User: Which surface does this minibinder cover on its target, a Toprim domain-containing protein from the TACK group?

Target: MTQKGSDVPRPFRGGVHPKSKFSRKKVSIIEKIQDLVKALNNEIKDNAMLVVEGPNDAKALEELGVIGKPFLYSHNSDHVTLFNLAKSSSKVIILVDNDKEGWSICKKLIILFNEKSIKYDIWYRKEFFKIGKGQTLHLEDFPSLIRPYL

Starting binder: MTEKERQGKARARLLKEAFDDWDALEGGPIADQQRVVAAYEREMRRPFPSPESKALLLPVIEFLQERLDEAEAAQAAQ

Predicted complex (target, then binder):
């Protein structure tokens, strides 16, 4: 039997190397996030309605530089109110967390908006969590991705 | 019920069905996910009598293709 296990060992987790690196990967992530925030702000200025899960997500987006006040799904999951606001917007941008609860909300809204012919967008959600690449499942954690280590 | 309302309910039904089909395969073999997406793509390629019939499937196809791309990327990263 010749099972090779050399790729199995976990990297050492106790080591921290904060100072040596200002990596090209970290700069690219910051630039990608800044580009997304700029594009998102242009959508909001063009009367897009932004939907997030809760107040911590709204605060994280504000820390990243996103303007306006998003709709807080967890505080106002009355689909009647959400639908009435969505009708008066140019489109709805669904930006909920990349976990099971966020996916459940996303599915409910996609079904509703397709039923009621409301224009919606999940592209920003996809792009934000692509940047996070399994490190970040929650929108509230994104500001820490771009802060340097101390 | 208007034709617009009828088409909206049809889109919602198809999306719910696709979400259920996809969710039933969560954690299973990627080949089953590929097979489900291929089945929906095959329906899109059938000659339909109208553009409205294809438009009902378009959001479903776009959703499933994105989910499959994510699943394949996750498998390739292993």
């Amino acid at each position: 039997m010749t099972q090779k296990g050399s790729d199995v060992p976990r990297p050492f987790r106790g080591g921290v190397h904060p100072k040596s690196k200002f990596s090209r990967k970290k700069v690219s992530i910051i630039e990608k996030i800044q580009d997304l925030v700029k594009a998102l702000n242009n959508e909001i200025k063009d009367n897009a309605m932004l939907v997030v899960e809760g107040p911590n997500d709204a605060k994280a987006l504000e820390e990243l530089g996103v303007i306006g006040k998003p709709f807080l799904y967890s505080h106002n999951s009355d689909h009647v109110t959400l639908f009435n606001l969505a009708k008066s917007s140019s489109k709805v941008i669904i930006l909920v967390d990349n976990d099971k609860e966020g996916w459940s909300i996303c599915k409910k809204l996609i079904i509703l908006f397709n039923e009621k012919s409301i224009k919606y967008d999940i592209w920003y959600r996809k792009e934000f969590f692509k940047i996070g690449k399994g490190q970040t499942l929650h929108l509230e954690d994104f500001p820490s991705l771009i802060r340097p280590y101390l | 019920m208007t034709e617009k309302e009828r088409q909206g309910k049809a889109r919602a039904r198809l999306l719910k069905e696709a979400f259920d089909d996809w969710d039933a395969l969560e954690g299973g073999p990627i080949a089953d996910q590929q097979r489900v997406v291929a089945a929906y793509e095959r329906e899109m390629r059938r000659p339909f009598p109208s553009p409205e019939s294809k438009a009902l499937l378009l959001p479903v196809i776009e959703f499933l293709q994105e989910r499959l791309d994510e699943a394949e990327a996750a498998q390739a990263a292993q």

Advisor: Mainly a helical face with a hydrophobic middle, the target's Trp103, Ile110 and Ile111, bordered by Lys107, Asn114 and Glu115. The binder's first helix lies along it, while its third reaches Trp103 and Lys126. All structures and effects on binding here are computed judgments, not measurements.

User: Each round builds on the best binder so far, the incumbent. What does Lys9Leu + Phe19Ser do?

Advisor: It is computed to be strongly unfavorable, leaving no reliable binding arrangement. In the incumbent, Lys9 forms a salt bridge with the target's Glu115, and Phe19 rests against Lys107, Ile110 and Ile111. Leucine has no charge and serine offers little hydrophobic cover, so either could be responsible.

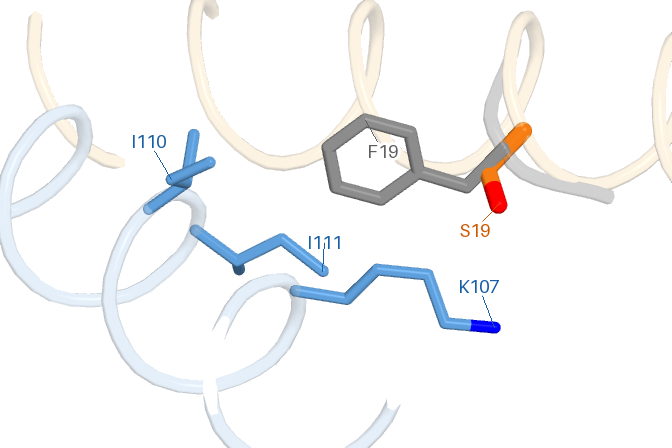
Phe19Ser overlaid on the incumbent's pose near Lys107, Ile110 and Ile111, with the old side chain gray, the new one orange and target residues blue. The close-ups each come from a single predicted structure, whose polar contacts are dashed; the description keeps to bonds found in a majority of the models.

User: What about Leu15Phe + Asp23Ser?

Advisor: This pair is also computed to be very unfavorable, with no dependable placement. The binder's Leu15 lies against the target's Ile110 and Asn114, and Asp23 pairs with Lys107. The swaps add bulk at one site and remove a charge at the other, and this round cannot separate those effects.

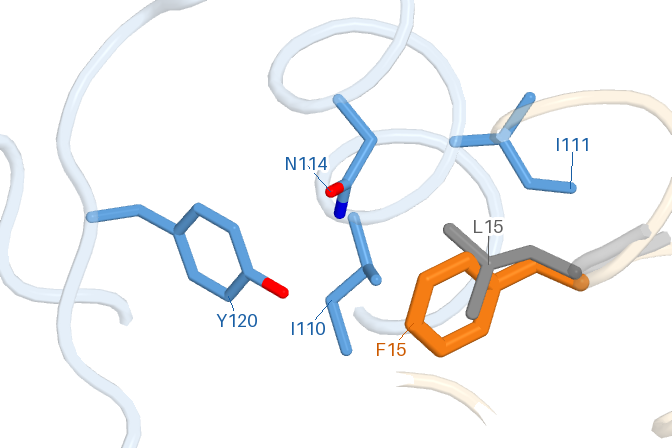
Leu15Phe overlaid on the incumbent's pose beside target Ile110, Ile111, Asn114 and Tyr120.

User: And Ala12Arg + Lys16Met?

Advisor: The computed effect is heavily unfavorable, and the binder's position becomes uncertain. Its Ala12 sits against the target's Glu115, and Lys16 against Ile111. Arginine might seem a natural partner for glutamate, but a site occupied by alanine may lack room for it. Methionine's share is unknown.

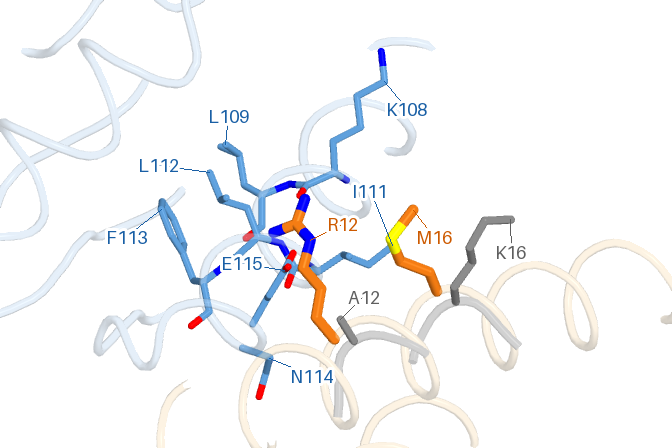
Ala12Arg + Lys16Met overlaid on the incumbent's pose near target Ile111, Asn114 and Glu115.

User: How does Lys9Arg + Ala12Val + Asp23Trp fare?

Advisor: It is computed to be sharply unfavorable, again without a trustworthy complex. Arginine preserves the charge facing the target's Glu115, but valine brings a branched side chain close to that residue, and tryptophan cannot replace the salt bridge to Lys107. Crowding and lost charge are both plausible causes.

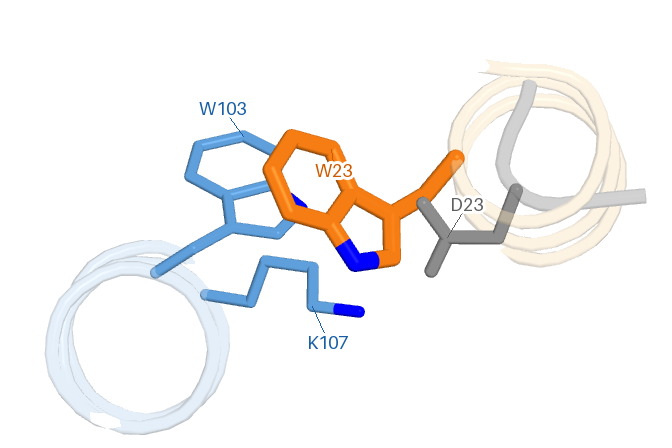
Asp23Trp overlaid on the incumbent's pose beside target Trp103 and Lys107.

User: What happens with Leu15Phe alone?

Advisor: That swap is computed to be favorable, giving a new incumbent. Phenylalanine keeps leucine's contacts with the target's Ile110 and Asn114, while the binder's Ala12 now reaches Ile111 and Phe19 reaches Trp103. The broader ring may seat the helix more snugly. This also points to Asp23Ser as the trouble in the earlier pair.

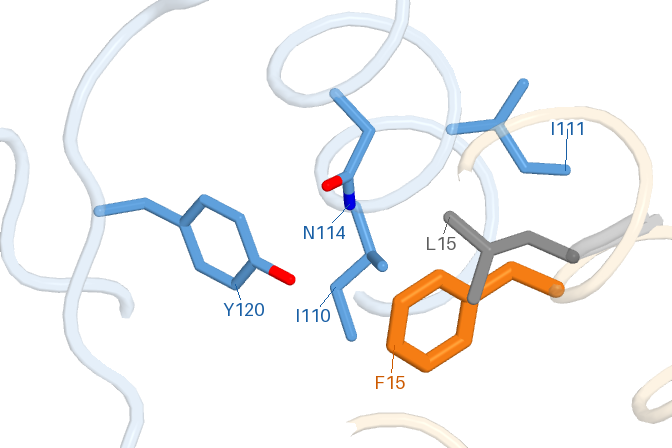
Leu15Phe beside target Ile110, Ile111, Asn114 and Tyr120.

User: And Asp23Asn?

Advisor: It is computed to be severely unfavorable, with no convincing pose. The incumbent's Asp23 accepts a hydrogen bond from the target's Trp103 and forms a salt bridge with Lys107. Asparagine is nearly the same size but neutral, suggesting that the negative charge matters. Serine and tryptophan lack it too.

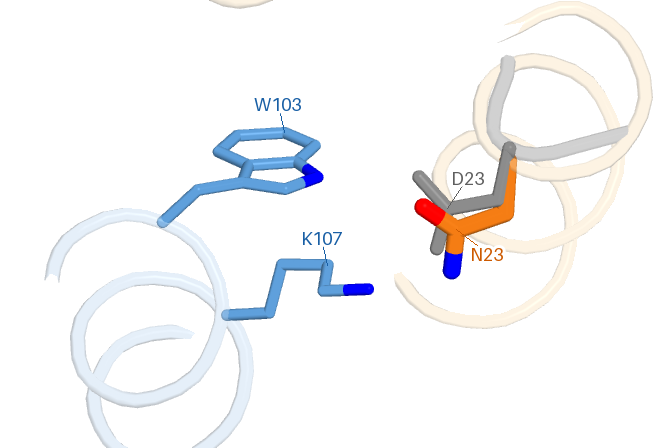
Asp23Asn overlaid on the incumbent's pose near target Trp103 and Lys107.

User: What comes of Ala39Lys + Lys54Ile?

Advisor: The pair is computed to be favorable and is carried forward. These positions, on the binder's second and third helices, make no consistent contact with the target before or after, so the contacts do not explain the gain.

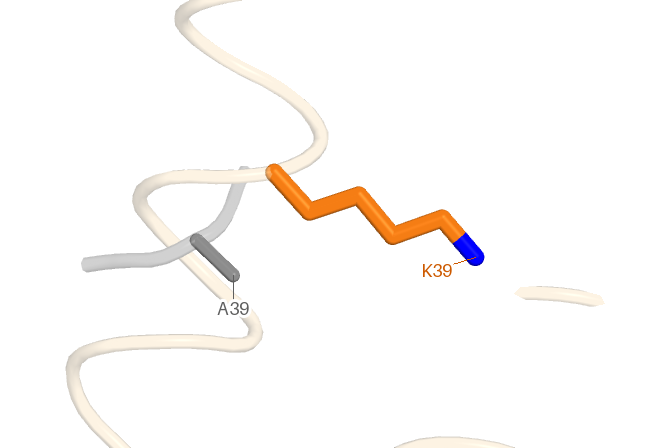
Ala39Lys, with no target residue close enough to draw.

User: What about Phe19Val + Glu70Gly?

Advisor: Together they are computed to be markedly unfavorable, and no reliable placement emerges. The binder's Phe19 covers the target's Lys107, Ile110 and Ile111, whereas Glu70 only grazes Asn98. Valine is hydrophobic but probably too short for that patch, although glycine could also loosen the third helix.

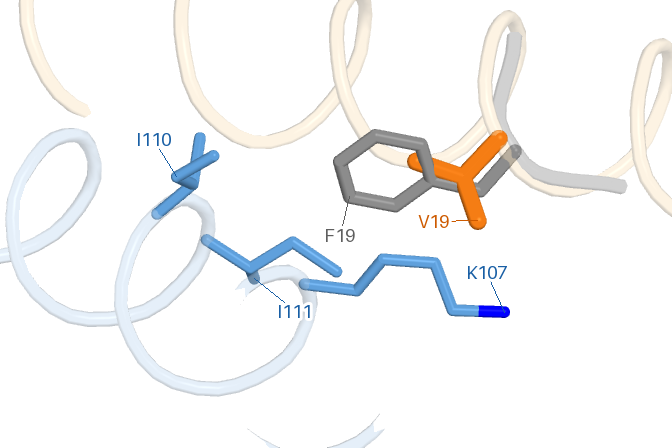
Phe19Val overlaid on the incumbent's pose near target Lys107, Ile110 and Ile111.

User: And Arg45Tyr + Pro47Gln + Leu57Trp?

Advisor: The computed result is strongly unfavorable. None of these binder positions holds a lasting target contact in either version. The swaps might disturb the second helix, the following loop or the third helix, but the interface offers no explanation.

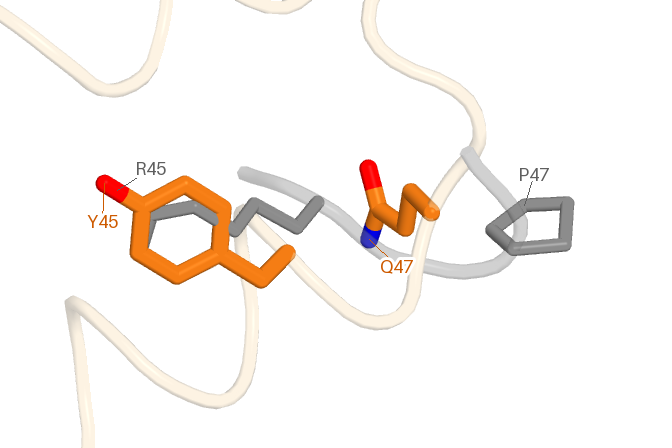
Arg45Tyr + Pro47Gln, with no target residue within drawing range.

User: How about Ala18Leu + Gln34Lys?

Advisor: This is computed to be favorable and becomes the incumbent. Neither residue engages the target directly, yet the pose shifts. On the binder's third helix, Leu56 meets the target's Tyr120, and Pro59 and Val60 meet Ile122. Meanwhile Phe63 leaves Ile110, and Glu66 loses its salt bridge with Lys126. The new hydrophobic contacts may outweigh those losses, though neither swap can be credited alone.

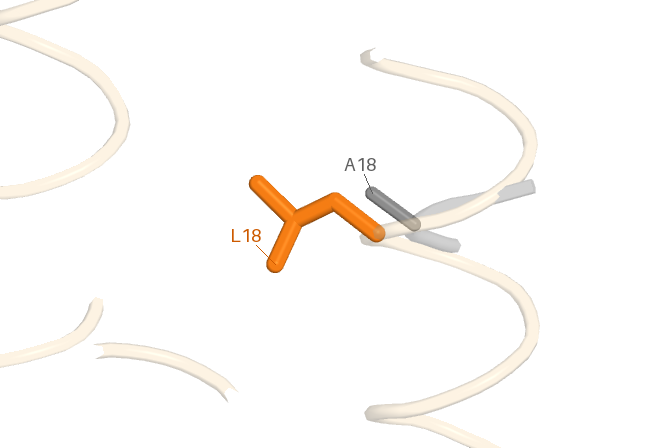
Ala18Leu, with no target residue near enough to show.

User: What does Lys4Glu + Lys9Leu + Pro49Arg do?

Advisor: All three are kept, as the combination is computed to be favorable. The binder's Lys9 by now only brushes the target's Asn114 and Glu115, whereas leucine rests against Glu115, perhaps along its carbon stem. Position 4 still skims Ser117, and loop position 49 has no regular contact. Leucine's acceptability here makes Phe19Ser the likelier culprit in the first round.

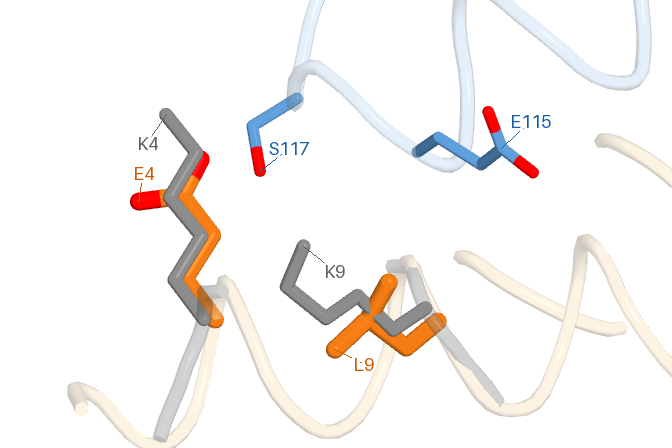
Lys9Leu + Lys4Glu near target Glu115 and Ser117.

User: And Leu9Phe + Ala12Gly + Val60Pro?

Advisor: That set is computed to be unfavorable. Phenylalanine still meets the target's Glu115, but glycine trades alanine's close fit against Ile111 and Glu115 for glancing contact with Ile111 and Asn114. Position 60 moves from Ile122 to Ile110, and the binder's Pro59 and Glu62 lose Lys126. Glycine and proline both tend to weaken helices, which may contribute.

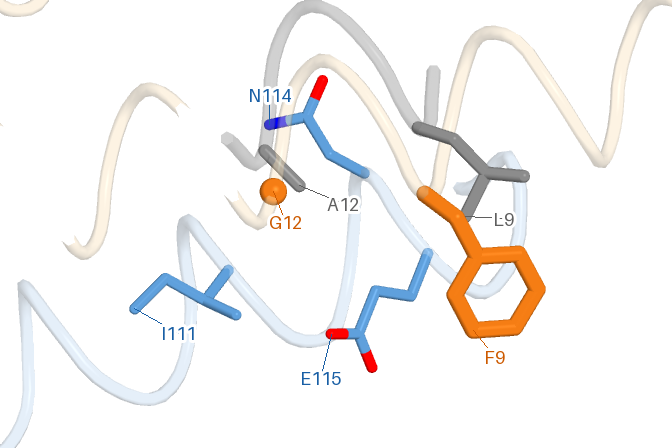
Ala12Gly + Leu9Phe beside target Ile111, Asn114 and Glu115.

User: What about Glu5Arg + Leu56His?

Advisor: The computed effect is unfavorable. Position 5 only grazes the target's Ser117 with either charge. Histidine stays against Tyr120, but the binder's Pro59 loses Lys126. A more polar ring may suit Tyr120 less well than leucine, though that effect is not isolated.

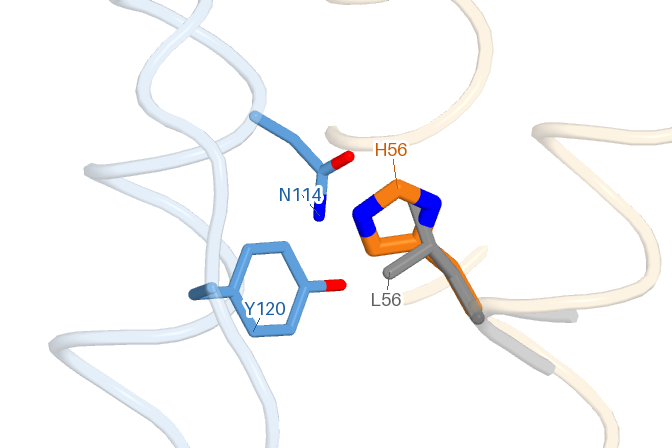
Leu56His near target Asn114 and Tyr120.

User: How does Phe19Thr + Arg67Thr turn out?

Advisor: It is computed to be very unfavorable. The binder's Thr19 retains the target's Trp103 and Lys107 but loses Ile110 and Ile111, while position 67 gives up faint contacts with Asn98 and Phe129. The binder's Phe15 trades Asn114 for Lys107 and Ile111, and Glu66 regains Lys126, but Pro59 loses Ile122 and Lys126. Like serine and valine, threonine seems too small to replace the ring at 19.

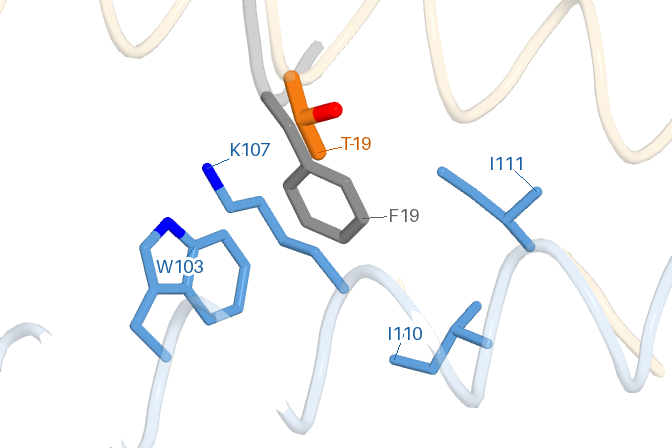
Phe19Thr beside target Trp103, Lys107, Ile110 and Ile111.

User: And Gly8Leu + Arg11Glu?

Advisor: These are computed to be heavily unfavorable, leaving the placement unresolved. The binder's Gly8 just touches the target's Asn114 and Glu115, so leucine may crowd them. Arg11 lies along Asn114 and hydrogen-bonds to it, a role that shorter, negatively charged glutamate may be unable to fill.

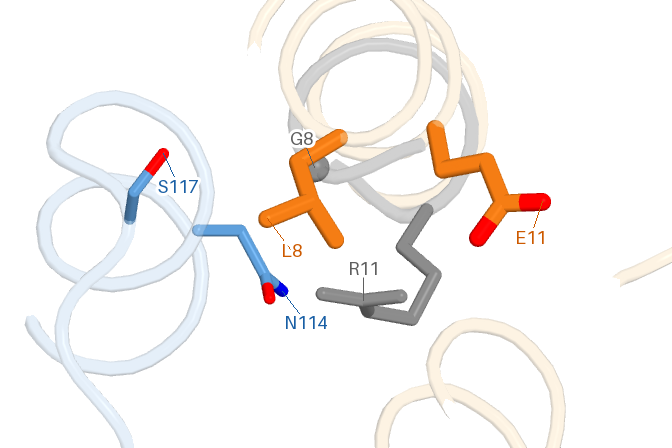
Gly8Leu + Arg11Glu overlaid on the incumbent's pose near target Asn114 and Ser117.

User: What comes of Glu5Arg + Leu56Pro + Glu70Arg?

Advisor: The trio is computed to be strongly unfavorable. Position 5 still skims the target's Ser117, which the binder's Glu4 now meets, and proline stays against Tyr120. Arg70 keeps Lys133 and adds Gly134. However, the binder's Asp23 loses its hydrogen bond to Trp103, and Phe63 loses Arg125. Proline may distort the third helix, and arginine beside lysine may be repelled.

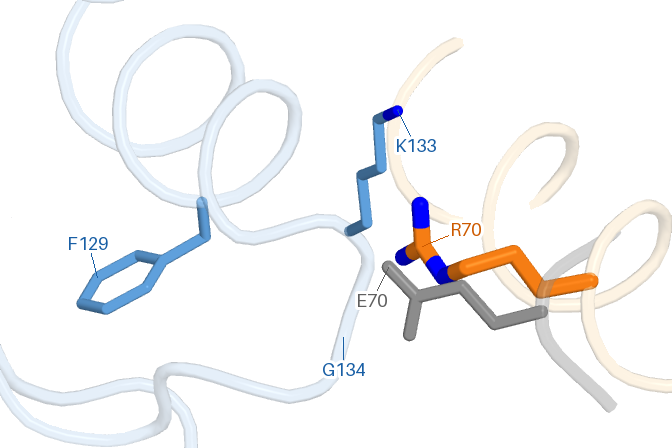
Glu70Arg near target Phe129, Lys133 and Gly134.

User: And Phe15Ile + Leu64Asn?

Advisor: The pair is computed to be about neutral, so the incumbent stays. Isoleucine keeps the target's Ile110 and Asn114 and adds Ile111, while asparagine loses leucine's contact with Trp103. As the pose shifts, the binder's Arg11 gains hydrogen bonds to Ser117 and the Asn114 backbone, and Glu4 meets Ser117. Its Phe19 and Asp23 lose Trp103, and Pro59 loses Ile122. Gains and losses may cancel.

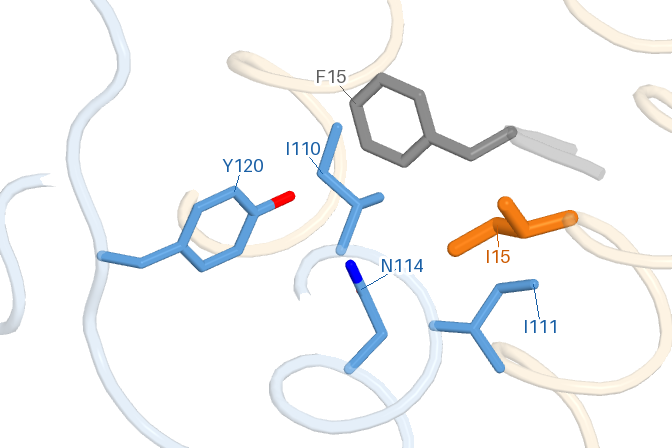
Phe15Ile beside target Ile110, Ile111, Asn114 and Tyr120.

User: Which design is best overall?

Advisor: The one carrying Lys4Glu + Lys9Leu + Leu15Phe + Ala18Leu + Gln34Lys + Ala39Lys + Pro49Arg + Lys54Ile. It is computed to be far more favorable than the start, with a confidently predicted interface.

Final binder: MTEEERQGLARARLFKELFDDWDALEGGPIADQKRVVAKYEREMRRPFRSPESIALLLPVIEFLQERLDEAEAAQAAQ

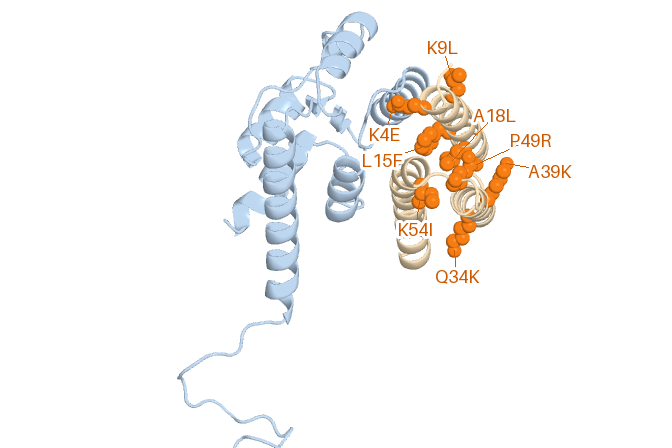
The final complex, with the target pale blue, the binder pale orange and side chains that differ from the start as orange spheres.

User: So what does this target want from a binder?

Advisor: On the binder's first helix, the predictions favor a large aromatic at 19 spanning the target's Trp103, Lys107, Ile110 and Ile111, and aspartate at 23 for Trp103 and Lys107. At 15, phenylalanine does better than leucine, and isoleucine may serve. The best design also has alanine at 12, Lys16 against Ile111, Arg11 bonded to Asn114 and Leu9 against Glu115.

On its third helix, Leu56, Pro59, Val60, Phe63 and Leu64 cover the target's Tyr120, Ile122 and Trp103, while Glu62 and Glu66 pair with Lys126 and Lys130.

The predictions argue most clearly against removing the charge at 23 or shrinking 19. From combined swaps, they more tentatively discourage bulk at 8 or 12, glycine at 12, an acid at 11 and new prolines in the third helix.